Student: The target is a DUF3168 domain-containing protein from an unclassified Mesorhizobium, possibly just one domain of it: MPDYAGAKAAIRERFEDGWADRTRIAFINEDPEQPWPPKRDSGGPAPWTLIEIKGSGSGIWTFGTDGNRGWRYDGVILAHIYTPVGEGTDEADELAVAAGEIYRAAKFYDDVEGYYVRTLAPEVLDGEDGDEDGKWFVTTMTVEFTYWHRG

The starting minibinder has 94 residues: SLEIEEHGSLIIIKAPVDKDLSEDEYMRIAKRMKKKVLKLAKKIADDAEVEVFILMYEDYVILEVEVEVPEKYSSEVVAILEENRDELLEIANN

Predicted starting complex, target first:
């Protein structure tokens, strides 16, 4: 039976499947595989991406057409693109846009009727110096999602 | 008031509705809205799909319409929905 934990796992899996090998990926509260941070073939730092999936609150009771009842859960997906400071914004913007296209107006986790994830249009924010050490420029893609839970 | 959001191939309409209605009354409103929005959207996109949901928040109730159309038609569909805003609001409130 689908549930919210499965929905978050499906969101993660969609990013992993669609991201290809553009960067290494980190997740909240997981130690990334060593060596970390990633390096380019030249030996300098390489971009990497932190994925964050945040719920915005408790479920909302809903009625669908045909009298179906269920819970709706709202949240946001954040892809934080870390690129080396001093290398401009082009690579960061391209990566953030690509992250957004993974989720643009998508419907998935929908094998069981009445249970699904829907993601809206992504937003890419201008990047900024992002970490305490001043080594990373951070560009964030955000996209809102809903999870529908019939039962 | 009624809000219309365009998210590529997905259009979302949100309208407040009375919080003191019965389930049958909510379903009547939802069915009327589905029928009307589908009719409008199909004037532009023959394969439009529409679902309507009643979201029961603690202090208010929202009718949310989700319209799926090919992205090339989405702005035209939004335009026809905007032209009919007052009627959509009337359906949500009656």
């Amino acid at each position: 039976m689908p549930d919210y934990a499965g929905a978050k796992a499906a969101i993660r899996e969609r990013f992993e499947d669609g991201w290809a090998d553009r960067t290494r990926i980190a997740f909240i509260n997981e130690d990334p595989e060593q060596p970390w941070p990633p390096k380019r073939d030249s030996g300098g730092p390489a971009p990497w991406t932190l994925i964050e999936i945040k719920g915005s609150g408790s479920g909302i009771w809903t009625f669908g057409t045909d009298g179906n009842r269920g819970w709706r859960y709202d949240g946001v997906i954040l892809a934080h693109i870390y690129t080396p400071v001093g290398e401009g914004t082009d690579e960061a913007d391209e990566l953030a846009v690509a992250a957004g296209e993974i989720y643009r107006a998508a419907k998935f986790y929908d094998d069981v009727e009445g249970y699904y994830v829907r993601t809206l249009a992504p937003e890419v924010l201008d990047g900024e110096d992002g970490d305490e050490d001043g080594k990373w420029f951070v560009t964030t893609m955000t996209v809102e999602f809903t999870y529908w839970h019939r039962g | 008031s009624l809000e219309i959001e365009e998210h590529g191939s997905l259009i979302i309409i949100k309208a407040p509705v009375d919080k003191d209605l019965s389930e049958d009354e909510y379903m009547r409103i939802a069915k009327r809205m589905k029928k009307k929005v589908l009719k409008l959207a199909k004037k532009i996109a023959d394969d439009a799909e529409v679902e309507v949901f009643i979201l029961m928040y603690e202090d208010y109730v929202i009718l949310e319409v989700e319209v799926e159309v090919p992205e090339k038609y989405s702005s035209e569909v939004v335009a026809i929905l905007e032209e009919n805003r007052d009627e959509l609001l009337e359906i949500a409130n009656n």

Where do they meet?

Tutor: The binder's third strand pairs with the target strand running through W61 and F63, and its first helix lies over target F63, G64 and T65. Binder E23 forms a salt bridge with target R69, E64 with R72, and both E66 and E68 with R118. Binder H7 and I12 rest against target L120. All structures here are models, and the effects on binding are estimates that no experiment has tested.

Student: With that design as the reference, what does D20N/E58P/E68D do?

Tutor: It is predicted to be harmless, and the reference stays. Binder positions 20 and 58 lie in loops, with no lasting target contact before or after. On the fourth strand, D68 is shorter than the glutamate but still pairs with target R118.

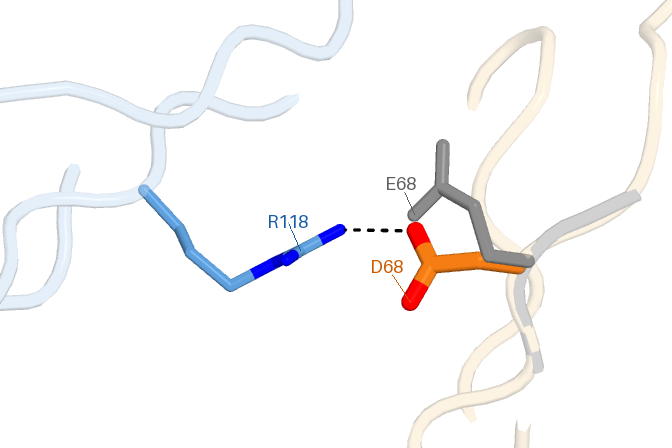
Binder E68D beside target R118, with the old side chain gray, the new one orange and the target blue. Dashes in these pictures mark polar contacts in a single prediction; the text goes by what most predictions agree on, which may be fewer bonds.

Student: What about Y57N/E64Q/E68D?

Tutor: Predicted affinity falls. The mutant has no reliable modeled placement, so its new contacts are unknown. It gives up the binder's Y57 ring against target I60 and the charge that paired E64 with target R72. Either loss could matter, and both are likelier causes than the previously tolerated E68D.

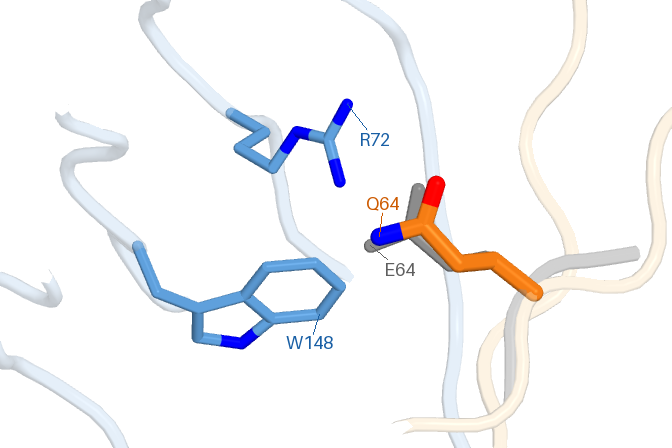
Binder E64Q with target R72 and W148.

Student: And L10F/E66K/E68L?

Tutor: It comes out behind in the prediction. On the second strand, binder F10 extends the leucine's contact with target R118 to A105 and L120. But both salt bridges to R118 disappear: L68 only grazes it, and K66, despite a hydrogen bond to target T146, puts positive charge near target R72. Binder H7 also loses its hold on target L120 and A121. The charge mismatch is a plausible cause, though the mutations aren't separated.

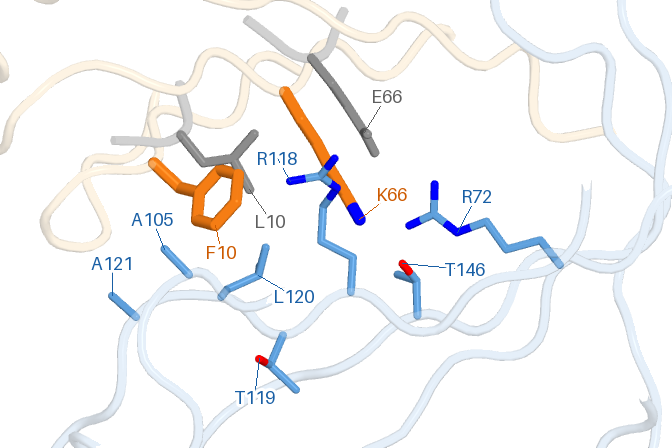
Binder L10F and E66K among target residues including R72, A105, R118, L120 and T146.

Student: How does H7K/M27W/F53I fare?

Tutor: Predicted affinity falls sharply, and the model finds no convincing way to seat the binder. In the reference, binder H7 touches target L120 and A121, M27 covers target F63 through T65, and F53 meets target G64 and W148. Added charge, extra bulk or a lost ring could each spoil the fit; we can't tell which does.

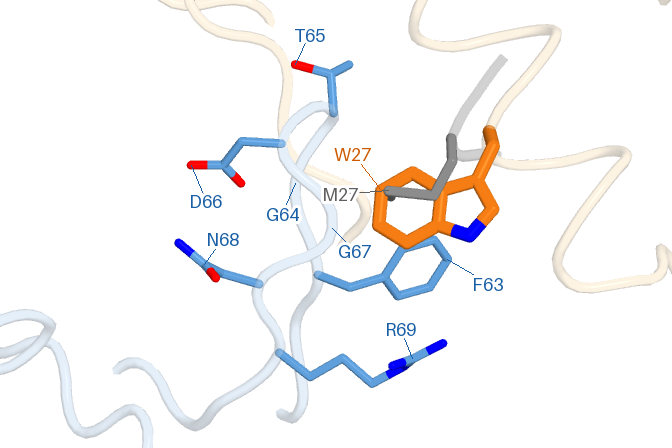
Binder M27W beside the target stretch from F63 to R69.

Student: What happens with E23R/E66R?

Tutor: The pair is predicted to be harmful. Both salt bridges give way to like charges: binder R23 sits near target R69, and binder R66 near target R72 and R118. R66 does hydrogen-bond to target T146, but repulsion on this arginine-rich surface probably outweighs that.

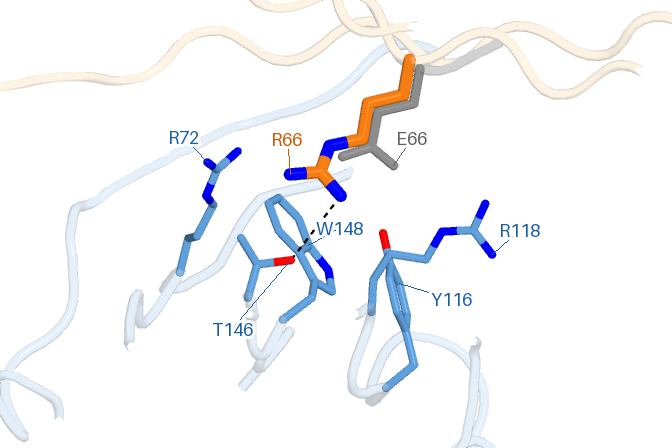
Binder E66R with target R72, Y116, R118, T146 and W148.

Student: And V52I/E68Y?

Tutor: Predicted affinity falls. On the third strand, binder V52 had a backbone hydrogen bond with target T65, whereas I52 simply rests against it. Binder Y68 only brushes target R118, where the glutamate made a salt bridge. Either lost polar contact could be responsible.

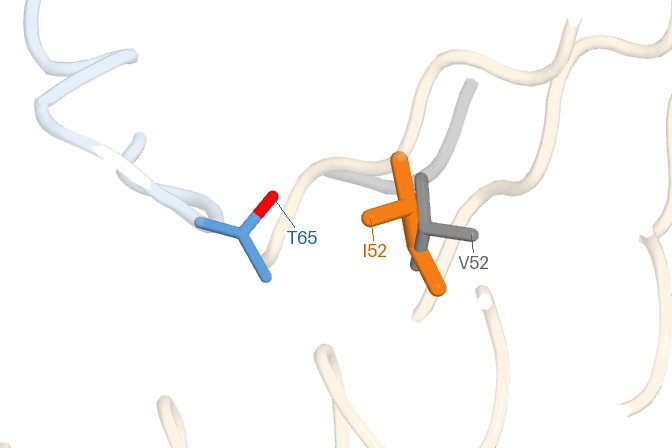
Binder V52I next to target T65.

Student: What does M56Y/E66H do?

Tutor: It comes out ahead in the prediction and becomes the reference. Binder Y56 keeps the methionine's backbone bond to target W61 and its contacts with W61 and F63, now through an aromatic ring. Binder H66 trades the salt bridge to target R118 for contact with W148. Binder K34 and L55 lose touch with target T65 and R72, respectively. Either new ring may suit its aromatic neighbors, and position 66 evidently needn't be acidic.

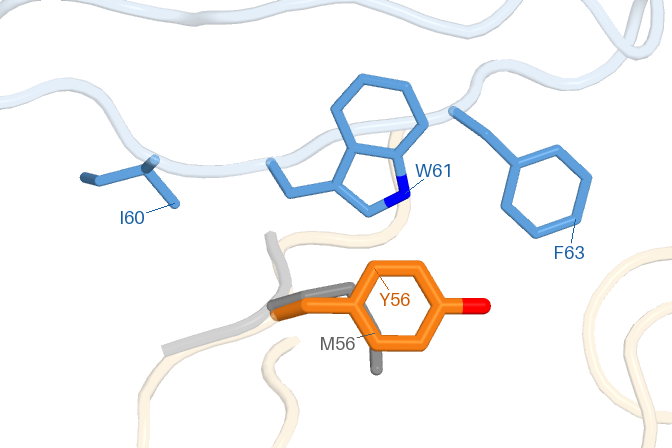
Binder M56Y with target I60, W61 and F63.

Student: From there, what about L55N/E68D?

Tutor: That mutant falls behind in the prediction. Binder L55, in the pairing strand, lay against target T62. N55 hydrogen-bonds to it and touches target I60, and binder I54 gains a backbone hydrogen bond to T62, but H66 loses target W148. Since D68 keeps its salt bridge, I suspect the asparagine: new hydrogen bonds may not repay the cost of stripping water from an amide.

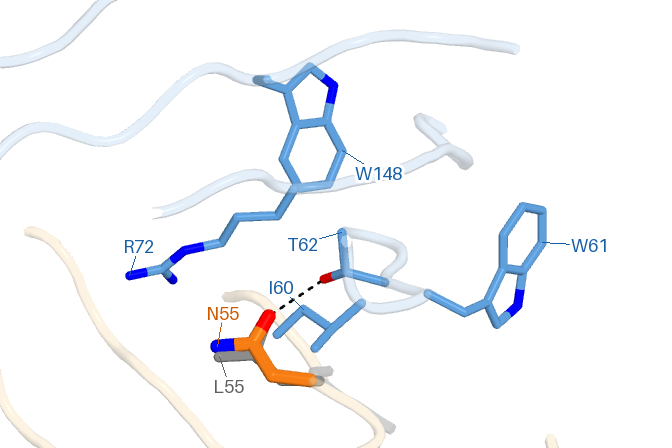
Binder L55N among target I60, W61, T62, R72 and W148.

Student: And A30M/E68D?

Tutor: Predicted affinity rises, and both mutations enter the reference. In the first helix, binder A30 scarcely reached target T65, while M30 stretches across F63, G64 and T65. D68 again pairs with target R118. Binder V52 loses its backbone bond to T65, and F53 its contact with target R150. The added nonpolar coverage is the likely benefit, though A30M isn't seen alone.

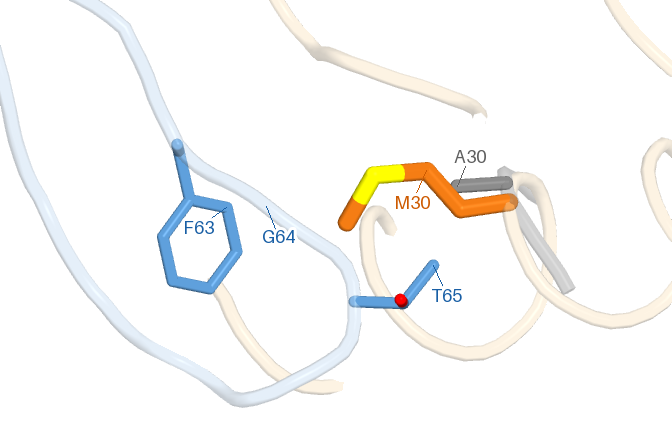
Binder A30M with target F63, G64 and T65.

Student: How about E51K/L55Q?

Tutor: It is predicted to be very harmful. Binder E51, on the third strand, hardly met target Y116; K51 brings positive charge close to target K107. Binder Q55 still touches target T62 and hydrogen-bonds to R72, but lacks the leucine's contact with W148. Binder V52 regains its backbone bond to target T65. Repulsion may contribute, and an amide at 55 again accompanies a setback.

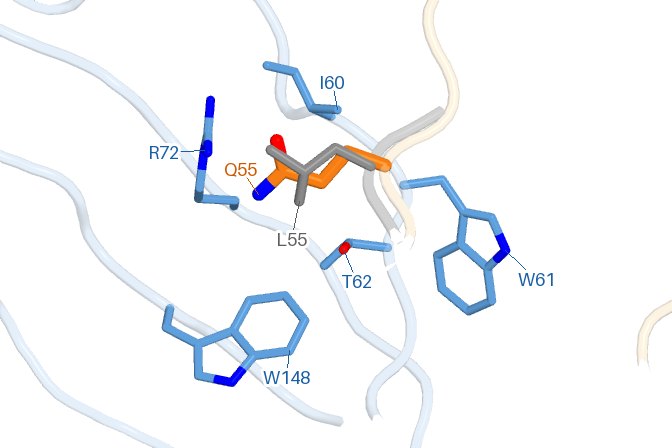
Binder L55Q with target I60, W61, T62, R72 and W148.

Student: What comes of I54L/Y56L?

Tutor: Predicted affinity holds about level, so the reference stands. Binder L54 and L56 keep their predecessors' backbone bonds and side-chain contacts, with target F63 and W61 respectively. Nearby, binder F53 gains target G151, and L55 shifts from target T62 to R72. Strand pairing uses the backbone, which may explain why similar nonpolar side chains serve, and position 56 doesn't seem to require a ring.

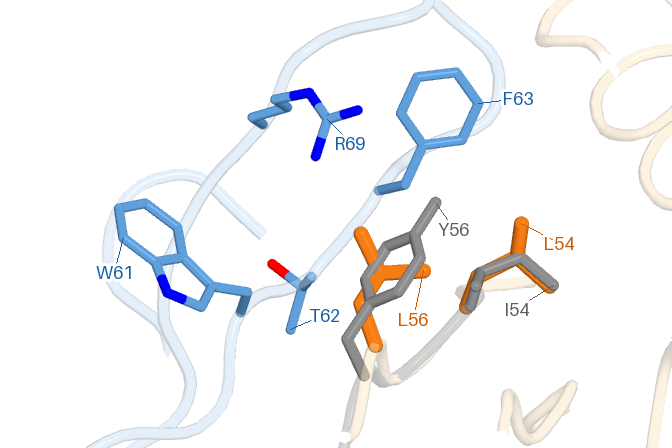
Binder Y56L and I54L with target W61, T62, F63 and R69.

Student: And G8A/L10F?

Tutor: This pair is predicted to be helpful and is carried forward. Binder G8, in a loop, had no stable contact, but A8 touches target R104. Binder F10 keeps target R118 and adds L120, while binder E71 gains a salt bridge to R104. The methyl and the ring probably widen the covered surface. That also suggests the earlier L10F mutant suffered from its changes at 66 and 68.

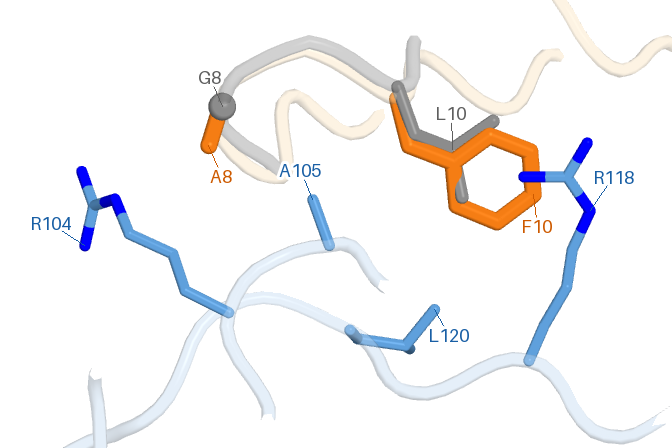
Binder L10F and G8A with target R104, A105, R118 and L120.

Student: What does E23L/F53L/I54L do?

Tutor: It comes out far behind in the prediction. Binder L23 still touches target F63 but cannot form the salt bridge to R69, and binder Y26 loses F63. Binder L53 keeps target W148 and adds G151, while L54 keeps its backbone bond to F63 and lies against it. I54L was tolerated before, so suspicion falls on the lost charge at 23 or the lost ring at 53.

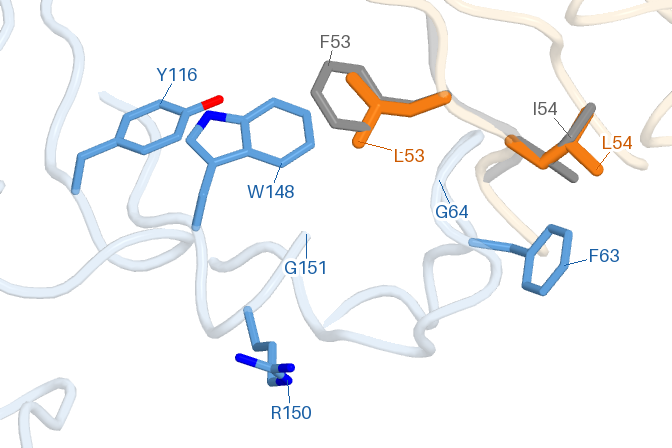
Binder F53L and I54L with target residues including F63, G64, W148 and G151.

Student: And K72E/I80L?

Tutor: The prediction is essentially unchanged, as is the reference. Both positions are in the binder's second helix, and neither holds a target contact before or after, which probably explains why even a charge reversal passes unnoticed.

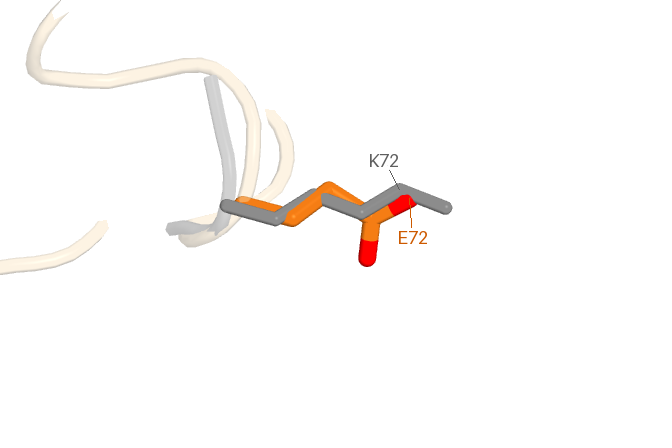
Binder K72E, with no target residue near enough to be drawn.

Student: How does E23D/K35R/E58P fare?

Tutor: Predicted affinity rises, making this the reference. Binder D23 preserves both the contact with target F63 and the salt bridge to R69. Position 35 in the first helix and 58 in a loop remain without steady target contacts. Binder F53 gains target G151, and Y56 gains F63. A subtle resettling is possible, but the contacts don't reveal which mutation helps.

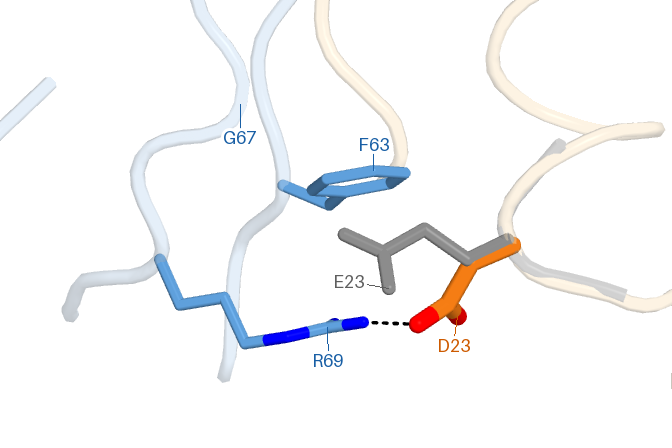
Binder E23D with target F63, G67 and R69.

Student: What about H7L/D23L?

Tutor: Predicted affinity falls steeply. On the first strand, binder L7 touches target L120 and A121 as the histidine did. Binder L23 keeps target F63 but forfeits the R69 salt bridge. Binder M27 gains target G67, while A8, I12 and F53 lose target R104, L120 and G151, respectively. Every mutant lacking an acid at 23 does worse in the prediction, which points to that charge, although each carries other mutations.

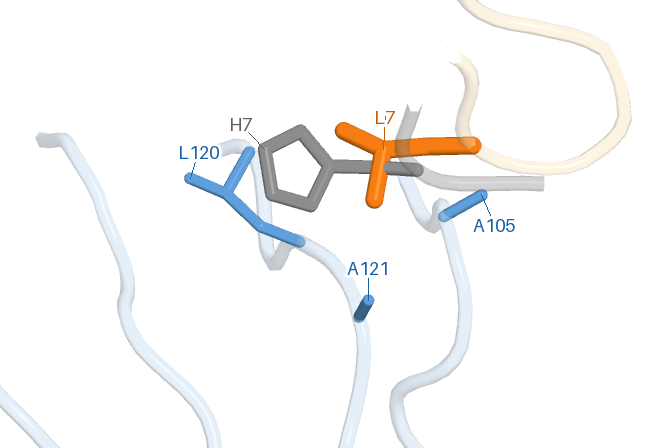
Binder H7L with target A105, L120 and A121.

Student: Which design is best overall?

Tutor: The one that adds E23D/K35R/E58P to M56Y/E66H, A30M/E68D and G8A/L10F. It comes out far ahead of the start in the prediction, with a confidently modeled interface: SLEIEEHASFIIIKAPVDKDLSDDEYMRIMKRMKRKVLKLAKKIADDAEVEVFILYYPDYVILEVHVDVPEKYSSEVVAILEENRDELLEIANN

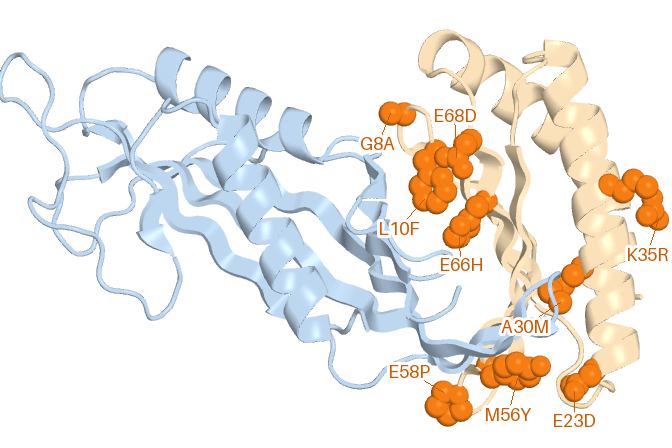
The whole final complex, with the target pale blue, the binder pale orange and side chains that differ from the start as orange spheres.

Student: So what does this target want from a binder?

Tutor: The predictions favor a strand paired with target W61 and F63 through the backbone of binder 54 and 56, with sizable nonpolar or aromatic side chains there. Binder F53, L55 and H66 gather around target W148, and Y57 meets I60. From the helix, binder Y26, M27 and M30 cover target F63, with the methionines extending to T65. At the other edge, binder H7, F10 and I12 cover target L120, and the small A8 touches R104.

They also favor acids facing the target's arginines: binder 23 for R69, 64 for R72, 68 for R118 and 71 for R104. Aspartate or glutamate serves at both 23 and 68.

They disfavor lysine or arginine at binder 23, 51 or 66, amides at 55, and losing the acid at 23 or 68. Replacing H7 or F53 also accompanies large predicted losses. These warnings all come from combined mutations, so the blame on any one position remains an inference.